The target is a PqqD family protein from Eubacteriales: MKLKDGFIAYNTGDENLLVATGEAGKSFNGIVRNNETAAFIAELLKNEITEDEIVNKILEEYDVDEKTARKDVKKLLDTFKREGFLE

The starting design was a 90-residue minibinder: QKKKKKKIIEEILKKLGVKKIDVAILDNNGIFVYIYIFKNKKTKVKFYEELLKIIKKQLKKKPSKEEKEELEEIIEHFKEFIREYLEELQ

The two are predicted to dock like this:
């Protein structure tokens, strides 16, 4: 799974945004505000990656148990899939 | 009083009348995603124009070469969308 082409990650210094341009902007007319962890996952999604790989990256980077990481990652990915952000 | 306001994007969205349409609050412990939907392209262009002002301020703070290249790339994407919108009006 991967973010559609045209999503741009931008940090204002205080806030993390995903801005939809190009192909992504054709199907999504909005903006996404992420916290730090969501922005980390969005960066991983710039290239093809599996849910399990994302969970493993979270476990390496954050002090969190696997059950919590899998739950949170799944919720984020389900949200992105529902909103049509993934290809 | 010494509350440093750091939610410039949220303030711009409010000023433009853009409200949260869908909120994906995944867990109050870890991952938060807020989704905003623009009513129309005109509002989206105004939002991009405000973002461009913020980016131009970042450029004046003498960013590293890599940071400058990233910001300029983002500027070009926003300008392209604005250009396409203006062409559609004609």
């Amino acid at each position: 799974m991967k973010l559609k082409d045209g999503f741009i990650a931008y940090n204002t210094g205080d806030e993390n945004l995903l801005v939809a341009t190009g192909e992504a902007g054709k199907s999504f007319n909005g903006i996404v505000r992420n916290n730090e962890t969501a922005a980390f996952i969005a960066e991983l999604l710039k290239n093809e990656i599996t849910e399990d790989e994302i969970v493993n990256k979270i476990l390496e980077e954050y002090d969190v148990d696997e059950k919590t990481a899998r739950k949170d990652v799944k919720k984020l990915l389900d949200t992105f899939k529902r909103e049509g952000f993934l290809e | 009083q010494k509350k440093k306001k750091k939610k410039i994007i949220e303030e711009i969205l409010k000023k433009l009348g853009v409200k949260k349409i869908d909120v994906a609050i995944l867990d109050n412990n870890g991952i938060f995603v807020y989704i905003y939907i623009f009513k129309n392209k005109k509002t989206k262009v105004k939002f991009y124009e405000e973002l461009l002002k913020i980016i131009k301020k970042q450029l004046k703070k003498k960013p590293s070469k890599e940071e400058k290249e990233e910001l300029e790339e983002i500027i070009e994407h926003f300008k392209e969308f604005i250009r396409e919108y203006l062409e559609e009006l004609q």

The site runs along a target strand carrying Ile31 and Arg33. On one side lie more strands, with Tyr10 and Val19, and on the other lie helices, with Asp72, Leu76 and Phe80. The starting binder paired its second strand with the Ile31 strand and laid its helices alongside.

All structures and binding outcomes here are predictions from modelled complexes, not measurements. Each design made replacements in the parent, meaning the best binder so far.

The first design changed Lys6 to Ala, and computed binding was flat. This loop lysine had only grazed target Asp14 and Glu15, and alanine still brushed Asp14, so there was probably little to lose. The parent stayed.

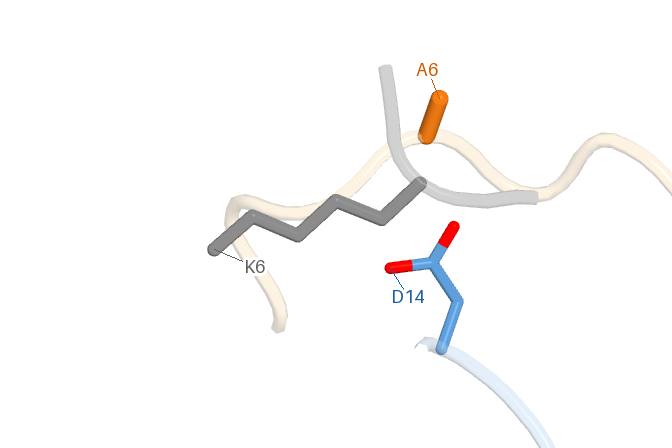
Lys6 to Ala beside target Asp14, with the old side chain gray, the new one orange and the target blue. Each close-up shows one of several predicted models, with close polar atoms joined by dashes; the description keeps to bonds found in a majority of the models.

With Leu26 to Phe, predicted affinity came out even. On the binder's first strand, leucine had rested against target Lys75, while the ring rested against Asp72. One contact seems to have substituted for the other, and leucine was retained.

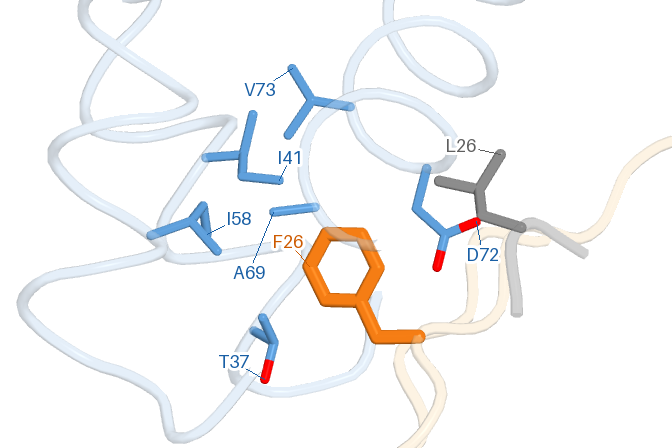
Leu26 to Phe near target Asp72 and Val73, with the old binder laid onto the new pose.

Modelled together, Lys6 to Val, Glu10 to Thr and Phe32 to Val seemed to bind no differently, and were dropped. Val6 made no steady contact. In the first helix, Thr10 hydrogen-bonded to target Arg33 where glutamate had formed a salt bridge. Val32 preserved the strand's hydrogen bonds to target Asn35, which use the binder's backbone and need no ring.

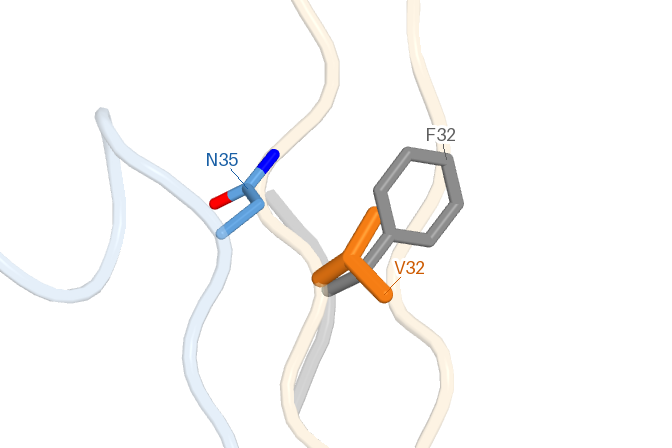
Phe32 to Val beside target Asn35.

For Ala24 to Glu, expected affinity was similar to the parent's. This first-strand position went from skimming target Thr79 and Arg82 to skimming Lys75. The added charge found no salt bridge, and alanine stayed.

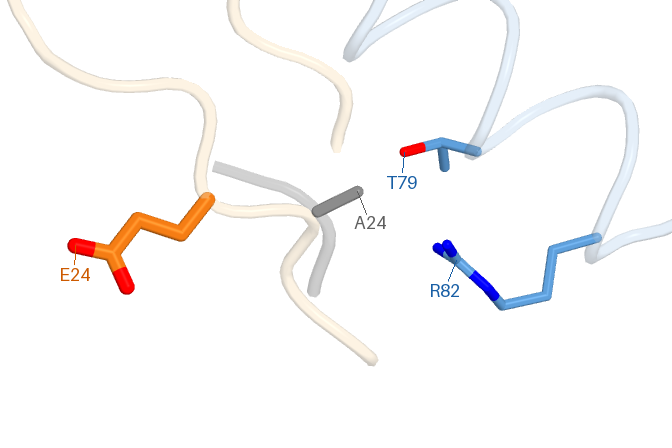
Ala24 to Glu with target Thr79 and Arg82.

Phe78 to Gly gave a stronger predicted binder, which became the parent. The ring, on the third helix, had packed against target Val19, whereas glycine made no steady contact. Elsewhere, binder Leu51 reached target Tyr10, and binder Glu70 and Glu73 reached target Ile8. Removing the bulk may have let the helices settle more favorably.

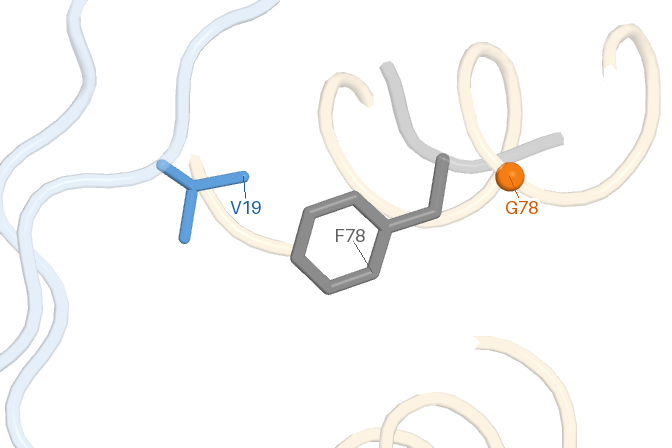
Phe78 to Gly beside target Val19.

Glu10 to Asp, Ala24 to Gln and Lys44 to Phe were together negative for computed binding, and were set aside. The shorter Asp10 lost the salt bridge to target Arg33, and neighboring binder Ile9 let go of target Thr12 and Glu15. Gln24 gave up packing on target Thr79. Phe44, on the second helix, exchanged a hydrogen bond to target Asn29 for packing on Asn29 and Gly30. No single replacement can be blamed.

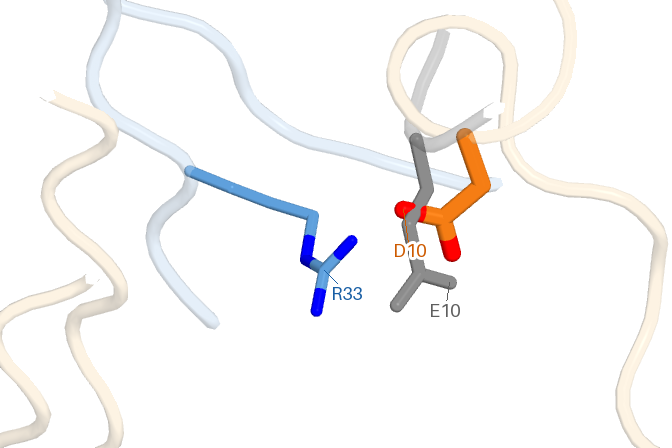
Glu10 to Asp near target Arg33, with the old binder laid onto the new pose.

With Lys6 to Leu, Leu13 to Glu and Tyr34 to Arg, predicted affinity came out behind, so the parent stood. Leu6 gained packing on target Asp14 and Glu15, but Glu13 lost leucine's nonpolar contact with target Ile31. Arg34 maintained the strand pairing while placing a positive charge near target Arg33. Repulsion and lost packing are both plausible costs.

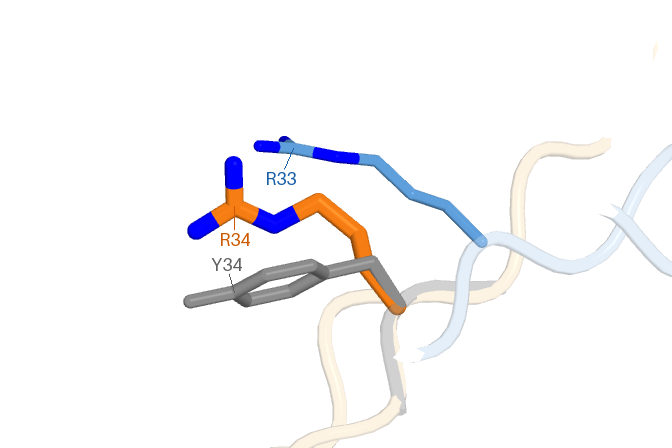
Tyr34 to Arg beside target Arg33.

In the model, Asp22 to Phe, Leu26 to Ala and His77 to Asn seemed to make no difference to binding. Removing Asp22 ended both a salt bridge to target Arg82 and a likely repulsion from Glu83, which may have cancelled out. Ala26 still touched target Asp72, and Asn77 stayed on target Thr21 without histidine's hydrogen bond to the Ala20 backbone. None was kept.

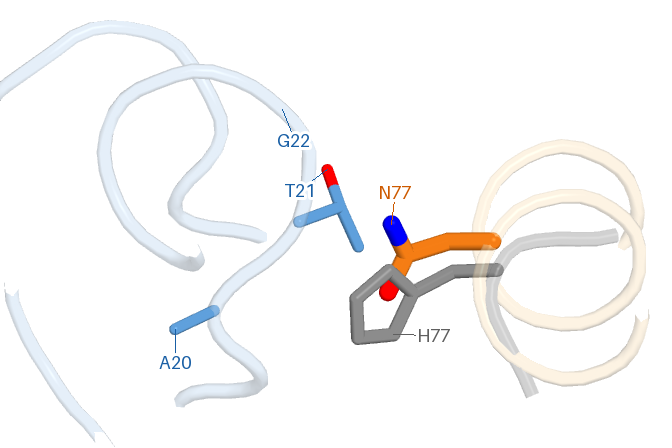
His77 to Asn with target Ala20, Thr21 and Gly22.

For Val33 to Ala, Leu51 to Ala and Glu73 to Ile, expected affinity was far lower, and the design was discarded. Ala33, on the pairing strand, still met target Phe80 but no longer Leu76. Ala51, on the second helix, lost target Tyr10, and Ile73 could not make glutamate's hydrogen bond to target Thr21. Trimming nonpolar side chains may have left the interface underfilled.

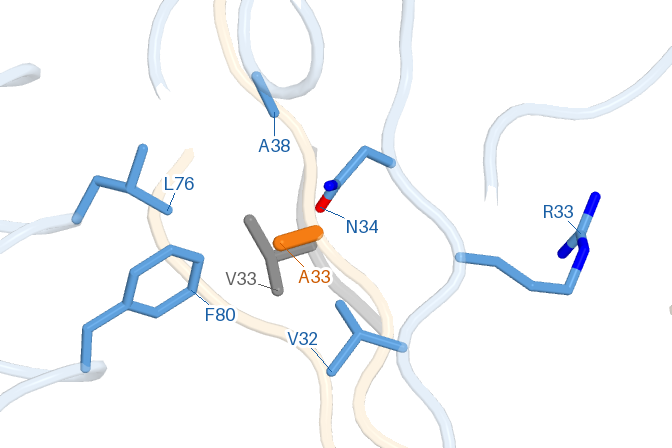
Val33 to Ala among target Val32, Leu76 and Phe80.

Ile8 to Leu, Ile9 to Val and Glu10 to Gln made a binder predicted to match the parent, which remained. All three first-helix positions kept their backbone hydrogen bonds to target Glu15, though Val9 lost Thr12. Gln10 still reached target Arg33 with a hydrogen bond, suggesting that a neutral polar group can serve here.

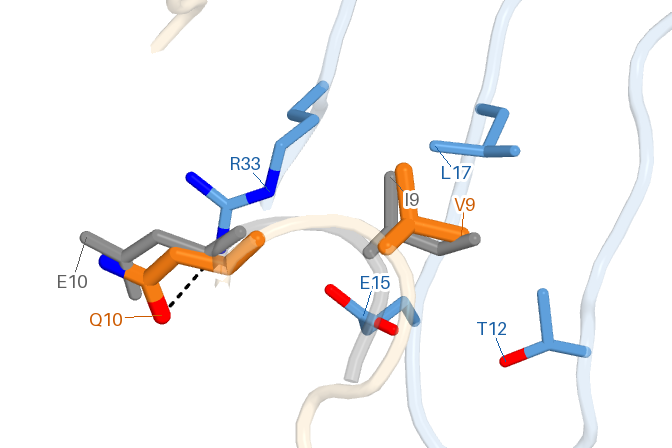
Ile9 to Val and Glu10 to Gln with target Glu15, Leu17 and Arg33.

Phe32 to Met, Lys44 to Phe and Glu70 to Arg were together positive for computed binding, and all were carried forward. Met32 preserved the contacts with target Asn35, and Phe44 again lay on target Asn29 and Gly30. On the third helix, Arg70 traded a salt bridge with target Lys46 for one with Glu43, though it now sat near Lys46's like charge. Binder Asn28 also gained a hydrogen bond to target Asp72. Phe44 had earlier appeared in a losing design, so the combination seems to matter.

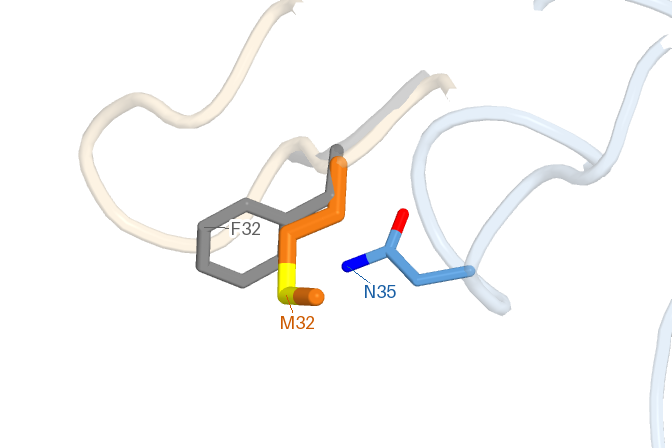
Phe32 to Met beside target Asn35.

With Tyr36 to Phe, Lys41 to Glu and Ile54 to Met, predicted affinity came out ahead, making this the parent. Phe36 lost the hydroxyl's hydrogen bond to target Arg33 but kept the strand pairing and the packing on Ile31 and Arg33. Glu41 and Met54 had little or no target contact. Binder Asn29 gained a hydrogen bond to target Asp72, but the replaced residues' own contacts do not explain the improvement.

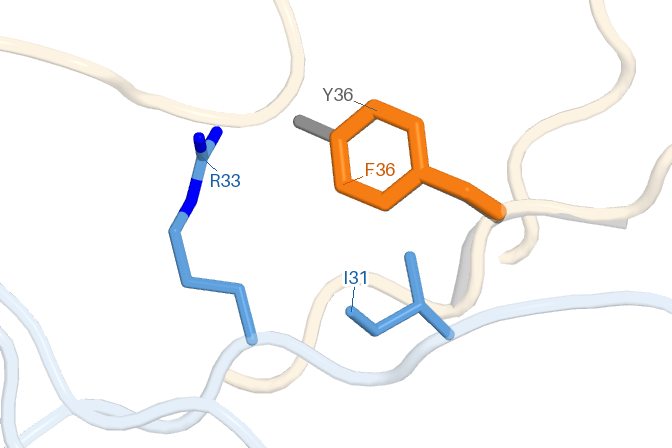
Tyr36 to Phe with target Ile31 and Arg33.

Modelled with Lys7 to Asn, Leu26 to Ile and Asn28 to Pro, the binder seemed weaker and was not kept. Asn7 added a backbone hydrogen bond to target Glu15, while Ile26 shifted from target Lys75 and Leu76 to Thr79. Proline, lacking a polar side chain, lost Asn28's hydrogen bonds to target Asp72 and Lys75, and binder Asn29 released Asp72 too. Losing this polar network may have contributed.

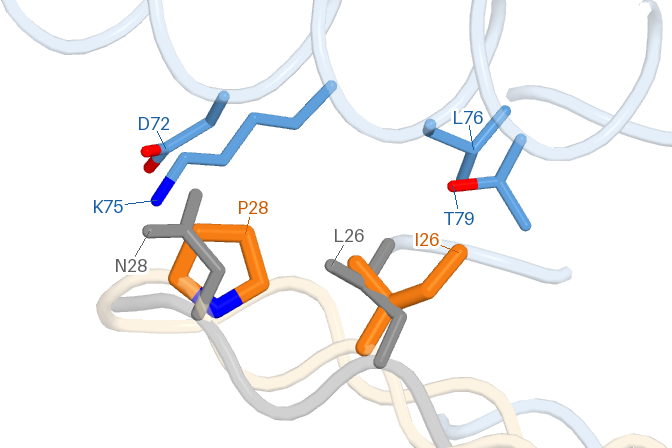
Leu26 to Ile and Asn28 to Pro with target Asp72, Lys75, Leu76 and Thr79.

For Lys6 to Arg, Phe44 to Arg and Tyr85 to Phe, expected affinity was much lower, leaving the parent in place. Arg6 formed a salt bridge with target Asp14. Arg44 hydrogen-bonded to target Asn29 and the Ala20 backbone but left Gly30, and Phe85 lost tyrosine's hydrogen bond and packing with Asn29. The new polar contacts may not have repaid the cost of shedding water, or the lost packing.

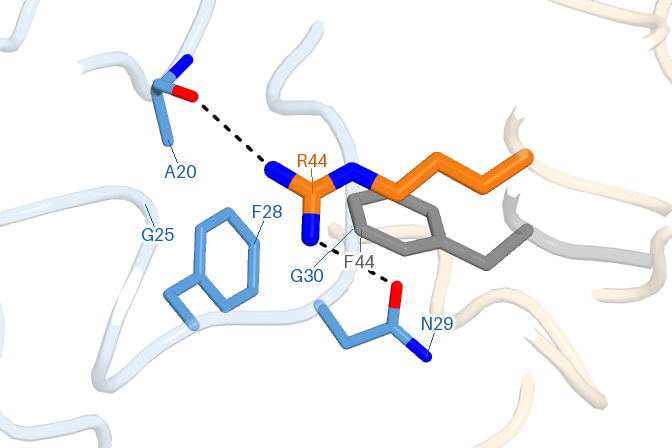
Phe44 to Arg with target Ala20, Asn29 and Gly30.

Val33 to Phe, Ile37 to Arg and Gly78 to Leu gave a binder predicted to be no different, so none was adopted. Phe33 spread beyond target Phe80 to Val32, Ala38 and Leu76, Arg37 formed a salt bridge with target Glu83, and Leu78 only brushed target Val19 and Thr21. Losses elsewhere, including binder Leu51's contact with Val19, may have offset these additions.

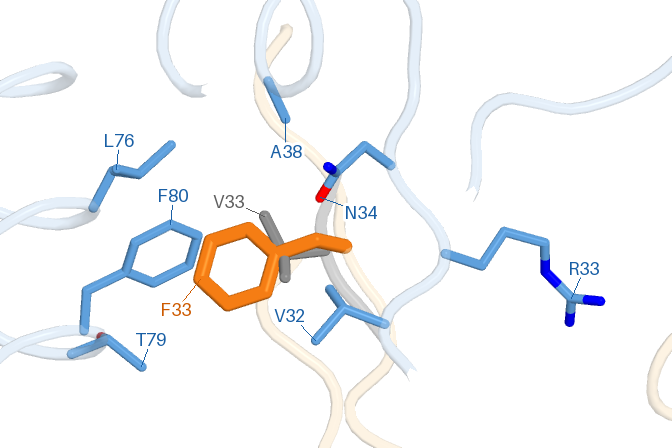
Val33 to Phe among target Val32, Ala38, Leu76 and Phe80.

Lys5 to Arg, Ile8 to Leu and Leu51 to Lys were strongly negative for computed binding, and were rejected. The binder took a different pose, with Leu8 off target Thr12 and Arg5 salt-bridged to target Asp14. Lys51 abandoned target Val19 for salt bridges with Asp14 and Glu15. Leu8 had been tolerated before, so a charge at the nonpolar position 51 is the likelier culprit.

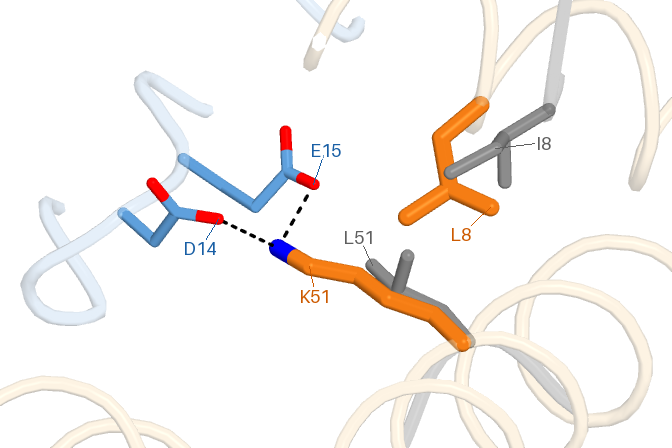
Leu51 to Lys and Ile8 to Leu with target Asp14 and Glu15, the old binder laid onto the new pose.

The best design carried Phe32 to Met, Tyr36 to Phe, Lys41 to Glu, Lys44 to Phe, Ile54 to Met, Glu70 to Arg and Phe78 to Gly. It was predicted to bind far better than the start, with a confidently modelled interface.

Its sequence was: QKKKKKKIIEEILKKLGVKKIDVAILDNNGIMVYIFIFKNEKTFVKFYEELLKMIKKQLKKKPSKEEKERLEEIIEHGKEFIREYLEELQ

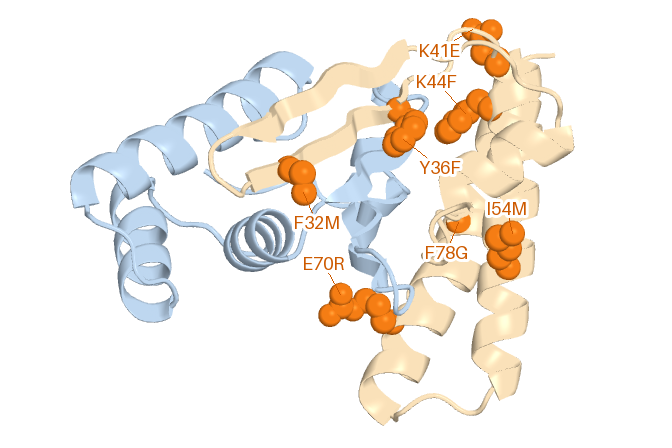
The final complex, with the target pale blue, the binder pale orange and side chains that differ from the start as orange spheres.

For this target, the predictions favor a paired strand flanked by nonpolar packing. Binder positions 32, 34, 36 and 38 supply backbone hydrogen bonds to target Asn35, Arg33, Ile31 and Asn29. Position 32 accepts varied nonpolar side chains, while rings suit 34 and 36. Favored packing includes valine or a larger nonpolar residue at 33 against target Phe80, leucine at 51 against Val19, and isoleucines at 55 and 74 against Tyr10. At 78, glycine is preferred to phenylalanine.

Among polar contacts, the models favor asparagines at 28 and 29 facing target Asp72, tyrosine at 85 facing Asn29, and glutamate, glutamine or threonine at 10 facing Arg33. With less certainty, since these came in combinations, they argue against shrinking or charging position 51, proline at 28, and arginine at 34 or 44. New salt bridges were no guarantee of better predicted binding, especially where packing was lost.